# A minibinder against the chaperone modulatory protein CbpM

The target is CbpM from Alphaproteobacteria: MKNLEEIVSLVPDLDRSDLERWLHDALIVAVEDHGSPRLDDVQVARVRLICALRYDMEVEEETLPVVLDLIDQLHATRERLFRLSQAVLAQDDEVRAAVLDIMAETRRGR

The starting binder has 93 residues: PSEEDKEKAKEILSIIDQGPGAPPNASYLVGVVFSQIKDEEFKKEVLKEAIRRALNTEPGEDRDFKLNAVLEMAQSFDPEEVEEIVEEVLEEQ

The site is mostly helical. Binder helix 1 runs past the target's Asp41, Val42 and Arg48. Helix 2 meets a largely nonpolar patch around Ala45 and Leu49, while the loop before it and helix 4 face the stretch from Ile71 to Gln86. Every structure and binding effect described here is a computer prediction, with no measurement behind it.

Each mutant is compared with the parent sequence, meaning the best design up to that point. Swaps are always in the binder.

## The loop before helix 2, and helix 4

The first mutant combines Pro24Ser and Glu72Asp. Pro24 rests against the target's Ala76, and Glu72, on helix 4, only grazes the target's Arg78. Predicted affinity is essentially unchanged, so neither swap is kept. Ser24 gives up Ala76 for a faint contact with the target's Glu79, and Asp72 stays at the fringe of Arg78. The proline's packing seems dispensable.

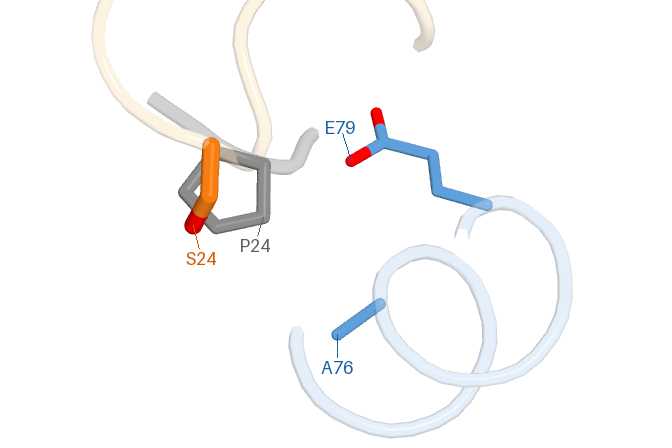
Pro24Ser near the target's Ala76 and Glu79, with the old side chain in gray, the new one in orange and target residues in blue. Throughout, dashed lines are the polar contacts of just the one model drawn; the text counts only contacts that most of the models share.

In the same loop, Asn25Gly removes a side chain from a residue that hydrogen-bonds to the target's Asp72. The predicted effect is neutral, and the parent stays. Gly25 makes a backbone hydrogen bond to the target's Glu79, while Pro24 loses touch with Ala76. One polar contact may simply be standing in for another.

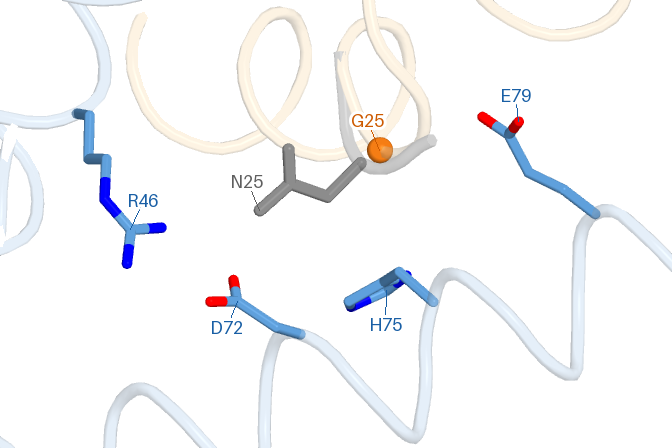
Asn25Gly with the target's Arg46, Asp72, His75 and Glu79.

Asp64Ala trims a helix 4 residue that brushes the target's Phe82 and Gln86. This mutant is level with the parent by the score and is not adopted. Alanine brushes the same residues, suggesting that the carboxylate adds little here.

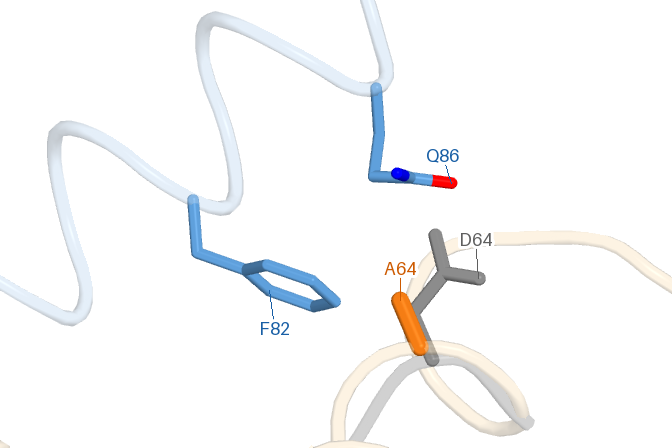
Asp64Ala beside the target's Phe82 and Gln86.

## Helix 1 and other parts of the binding face

Lys8Met comes together with Asn25Gly, the loop swap that removes the bond to the target's Asp72. Lys8, on helix 1, lies against the target's Arg48, putting positive charges close together. Predicted affinity rises, and this mutant becomes the parent sequence. Met8 still packs against Arg48, Gly25 only skims Glu79, and Pro24 again leaves Ala76. Since Asn25Gly was neutral alone, the gain probably comes from methionine, which offers a long, flexible side chain without the repulsion.

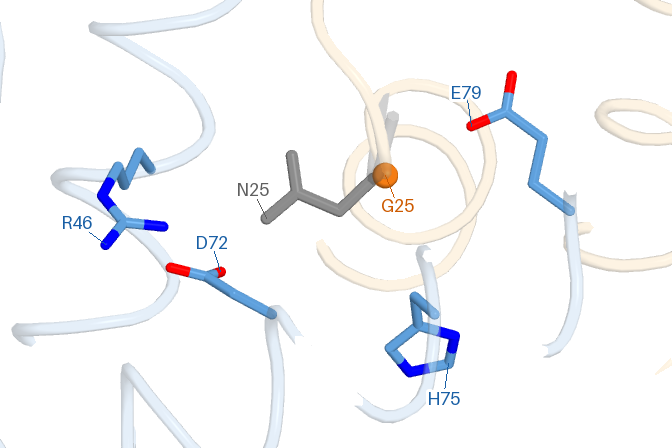
Asn25Gly, shown with the target's Arg46, Asp72, His75 and Glu79.

Next are Glu11Lys and Val32Thr. Glu11 forms a salt bridge with the target's Arg48 and touches Val44, while Val32, on helix 2, sits against the target's Leu49. The predicted effect is strongly negative, and no reliable binding pose emerges. Lysine would turn an attraction into a repulsion, and threonine would put a hydroxyl against a leucine. Either could be responsible, and both are dropped.

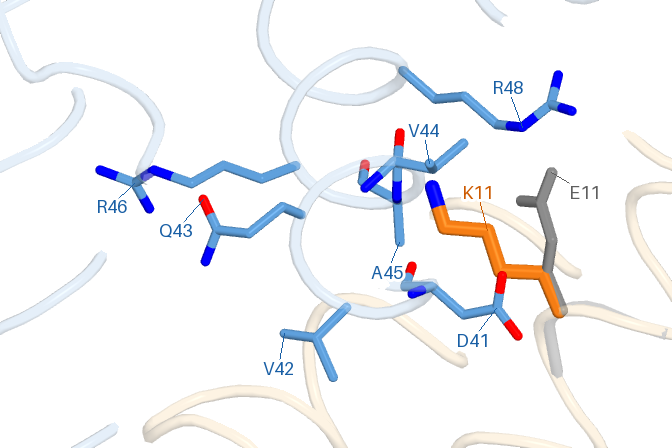
Glu11Lys, overlaid on the parent's pose, with the target's Asp41 through Arg46 and Arg48.

Asp64Lys reverses the charge of a helix 4 residue that, in this parent, leans on the target's Gln86. The swap is expected to hurt, so Asp64 stays. Lysine keeps the Gln86 contact, leaving no lost interaction to explain the drop. Given that alanine was tolerated, one possibility is that an added positive charge is unwelcome near the target's Arg83.

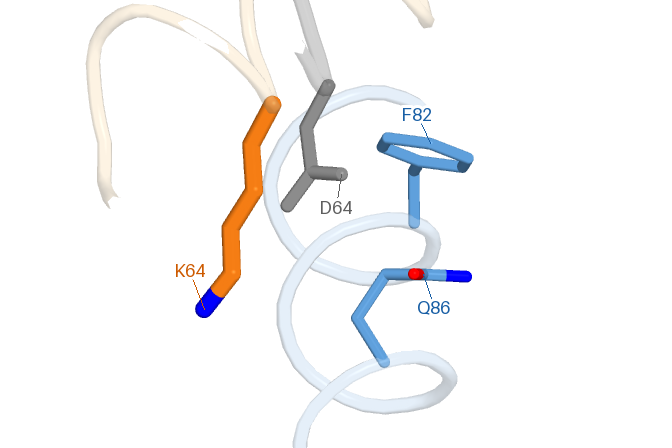
Asp64Lys next to the target's Phe82 and Gln86.

Back on helix 1, Ile15Thr changes a side chain that lies across the target's Asp41 and Val42. Predicted affinity falls sharply, and the complex can no longer be modelled with confidence. Threonine is branched like isoleucine but smaller and more polar, so the likely loss is nonpolar cover for Val42. The parent keeps Ile15.

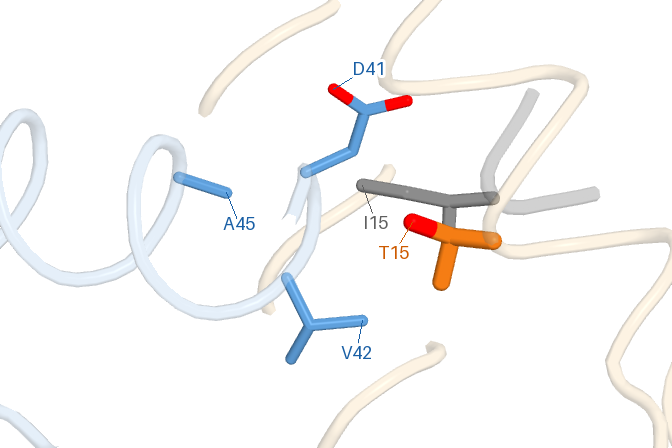
Ile15Thr with the target's Asp41, Val42 and Ala45.

Glu11Ser and Ile15Glu alter both the partner of the target's Arg48 and the residue covering Asp41 and Val42. The mutant is far inferior by the score, has no dependable pose and is discarded. Serine cannot make the salt bridge, and Glu15 would bring a negative charge up to Asp41. Because a polar swap at 15 was already damaging alone, this says little about position 11.

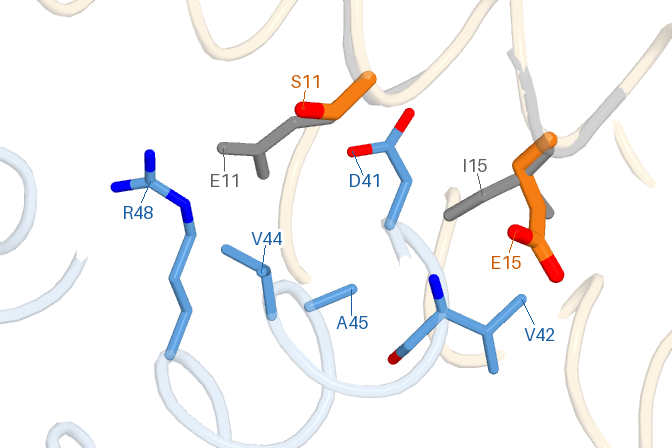
Glu11Ser and Ile15Glu, placed on the parent's pose, with the target's Asp41, Val42, Val44, Ala45 and Arg48.

## Helix 2 at the target's Ala45, Arg46 and Leu49

Leu29Asn is paired with Glu61Met. Leu29 nestles among the target's Ala45, Arg46 and Leu49, and Glu61, on helix 4, forms a salt bridge with the target's Arg83. The pair is expected to hurt badly and is not kept. Its placement on the target is uncertain, but asparagine would put an amide into a mostly nonpolar spot, and methionine would forfeit the salt bridge. The two costs cannot be separated.

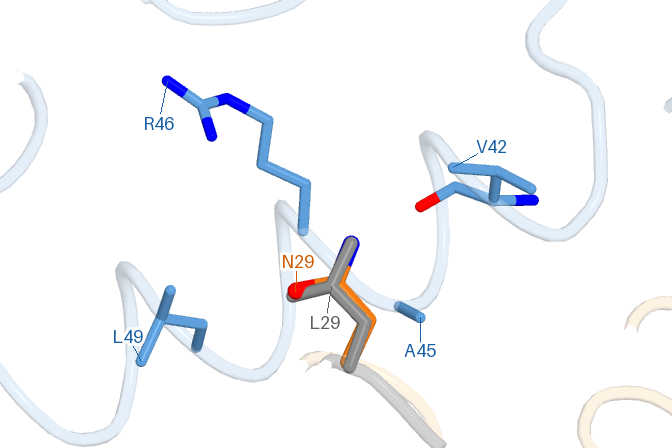
Leu29Asn, superimposed on the parent's pose, among the target's Val42, Ala45, Arg46 and Leu49.

Leu29Ile puts an isomer of leucine into that same spot. Predicted affinity falls a long way, and leucine stays. Ile29 still reaches the target's Ala45 and Leu49 but no longer Arg46. Isoleucine branches closer to the backbone and is less comfortable in a helix, so the inference is that shape matters here as well as hydrophobicity.

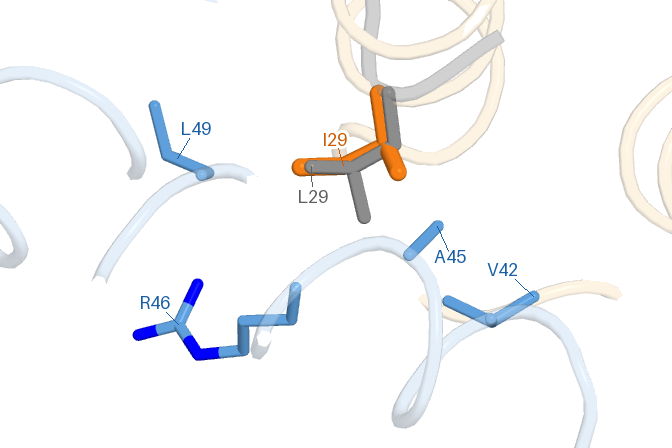
Leu29Ile with the target's Val42, Ala45, Arg46 and Leu49.

Leu29Lys replaces the same packed leucine with a longer, charged side chain. The predicted effect is again heavily negative, with no trustworthy pose, and the swap is rejected. Lysine would probably have to bury its charge, and do so next to the target's positive Arg46.

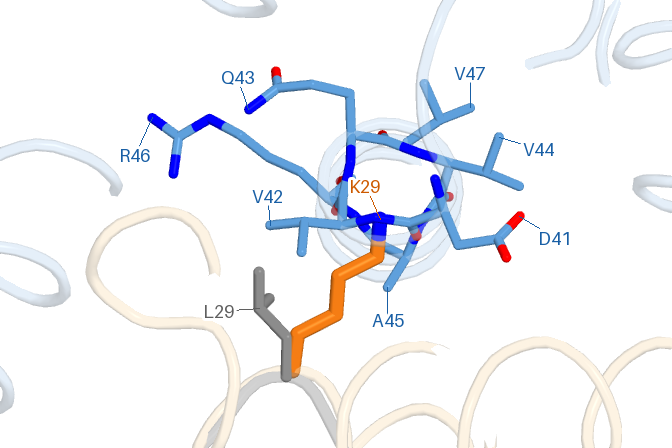
Leu29Lys, laid over the parent's pose, beside the target's Asp41 through Val47.

Leu29Tyr brings an aromatic ring to this position, while Glu61Asp shortens the acid paired with the target's Arg83. By the score this mutant is much inferior, so the parent stands. Tyr29 keeps leucine's contacts, adds the target's Val42 and hydrogen-bonds to Arg46 and Asp72. However, Asp61 hardly reaches Arg83, and the binder's Ser14 stops packing against the target's Asp41. The ring may be wedging the interface apart, though the lost salt bridge could also contribute. A longer set of contacts need not mean a better fit.

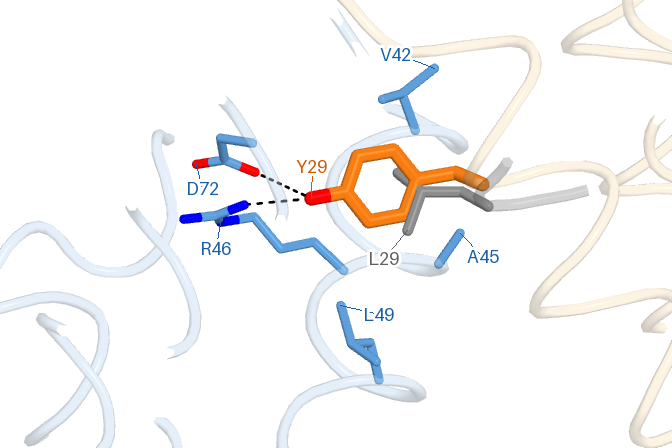
Leu29Tyr with the target's Val42, Ala45, Arg46, Leu49 and Asp72.

## Helix 4 and the periphery

Asn68Met changes a helix 4 residue that touched the target's Phe82 in the starting design but has no consistent contact in the current parent. The swap is expected to help, and it is carried forward. Met68 lies against the target's Arg78, Glu79 and Phe82. Its longer, nonpolar side chain plausibly covers the phenyl ring and the carbon stems of the charged residues better than a short amide can.

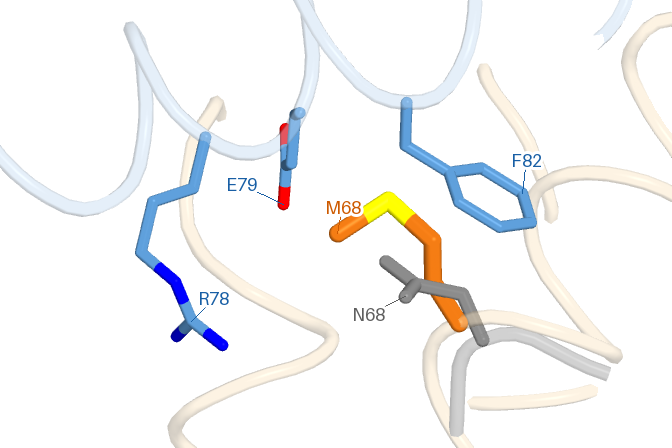
Asn68Met with the target's Arg78, Glu79 and Phe82.

Val82Ala is on binder helix 5, where the valine makes no lasting contact with the target. Predicted affinity holds steady, and the parent is retained. Alanine makes no such contact either, as fits a position away from the interface.

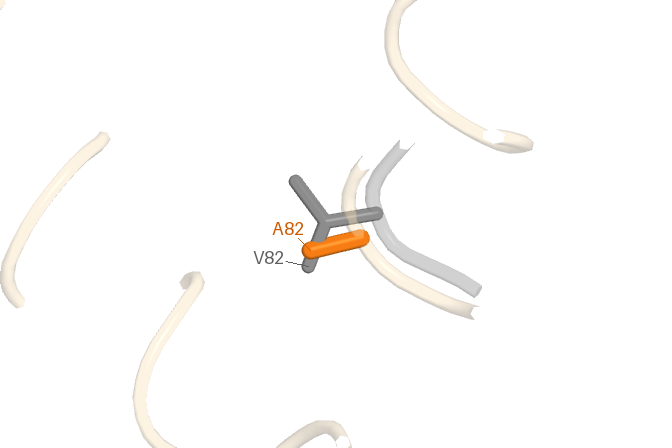
Val82Ala, with no target residue near enough to be drawn.

Glu7Gln neutralizes a helix 1 residue that forms a salt bridge with the target's Lys2 and rests on Leu10. The result is a tie by the score, and Glu7 remains. Glutamine loses the bridge but keeps the Leu10 contact. An ion pair at the edge of an interface is often worth little because water competes for both charges, which may be the case here.

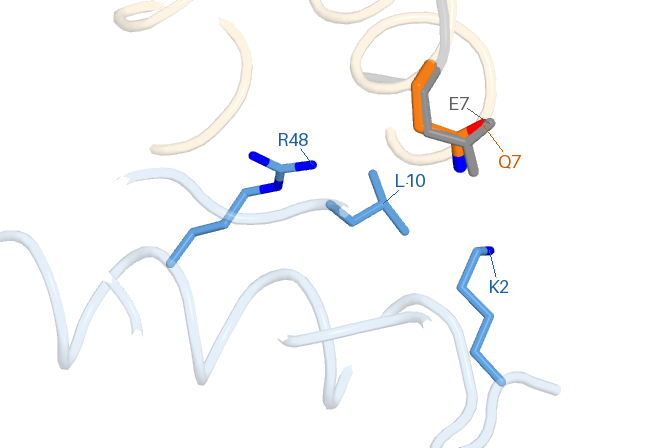
Glu7Gln near the target's Lys2, Leu10 and Arg48.

Glu72Tyr and Gln75Glu both sit on helix 4. In this parent Glu72 has a salt bridge to the target's Arg78, which Gln75 just grazes. The predicted effect is positive, and the pair enters the parent sequence. Tyr72 packs against the target's His75 and hydrogen-bonds to it, while the binder's Glu75 has no persistent contact. The ring's contact with histidine is an appealing explanation, but neither swap is tested alone, and Glu75 could matter by keeping negative charge near Arg78.

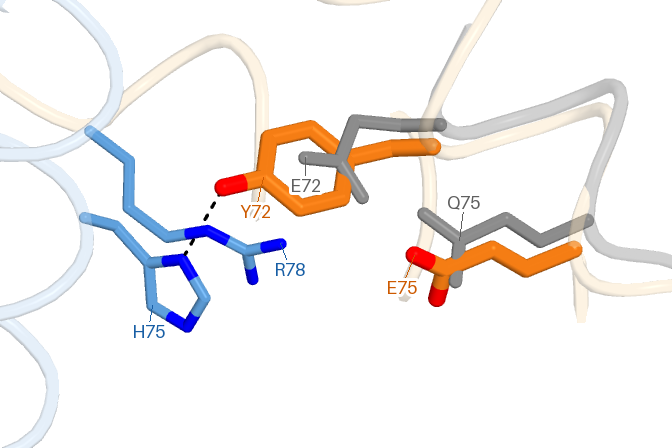
Glu72Tyr and Gln75Glu with the target's His75 and Arg78.

Thr57Ser and Leu67Lys follow. Thr57 is in a loop and does not steadily touch the target, whereas Leu67, on helix 4, presses against the target's Phe82. Predicted affinity falls steeply, no convincing pose is found, and neither swap is kept. Putting a charge against the phenyl ring is the more obvious suspect, although an effect of serine on the loop cannot be excluded.

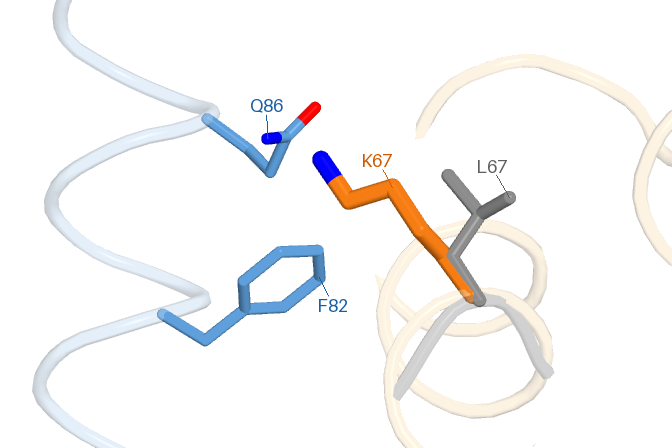
Leu67Lys, set onto the parent's pose, with the target's Phe82 and Gln86.

Glu7Gln returns, again at the residue touching the target's Lys2 and Leu10, now with Val86Ile on helix 5, where the valine has no regular target contact. This combination is expected to hurt and is set aside. Gln7 keeps only Leu10, and Ile86 stays clear of the target, so the contacts do not explain the drop. Glu7Gln was neutral in an earlier parent, which hints that the extra bulk at 86 disturbs the binder's own packing.

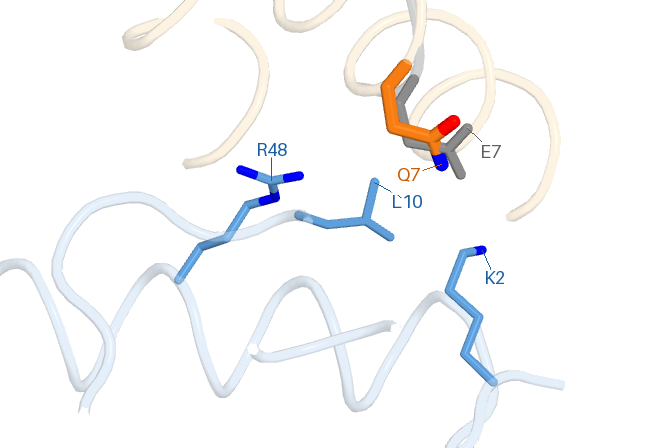
Glu7Gln, shown with the target's Lys2, Leu10 and Arg48.

## The complete interface

The best design carries Lys8Met, Asn25Gly, Asn68Met, Glu72Tyr and Gln75Glu. It is far superior to the start by the score, and its interface is modelled with confidence.

Its sequence is: PSEEDKEMAKEILSIIDQGPGAPPGASYLVGVVFSQIKDEEFKKEVLKEAIRRALNTEPGEDRDFKLMAVLYMAESFDPEEVEEIVEEVLEEQ

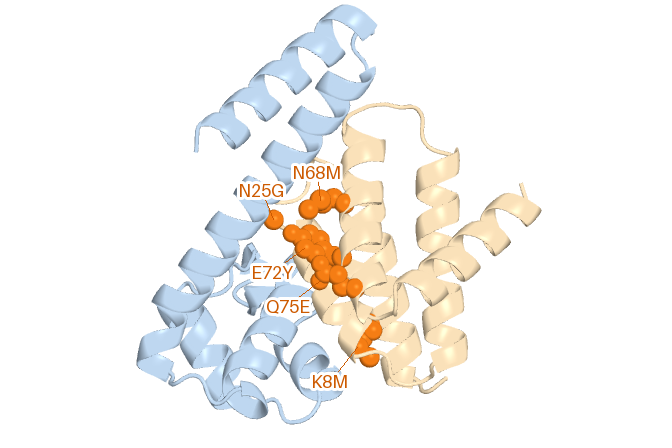
The whole final complex, with the target in pale blue, the binder in pale orange and side chains that differ from the start as orange spheres.

The predictions favor a closely fitted nonpolar center, with the binder's Leu29 among the target's Ala45, Arg46 and Leu49, and Ile15 over Val42. Even isoleucine is a poor substitute at 29, and threonine is at 15. Near the target's Arg48, they prefer an uncharged, long side chain at binder position 8. Keeping the acid at 11 and the valine at 32 looks prudent, though both were changed only alongside other swaps.

On helix 4, the predictions favor nonpolar cover for the target's Phe82, from Met68 and probably Leu67. They also favor Tyr72 against the target's His75, in combination with the binder's Glu75. Positions 7, 24, 25 and 82 appear more forgiving.

The things to avoid are polar or reshaped side chains in the center, and positive charge facing the target's arginines or the patch around Phe82.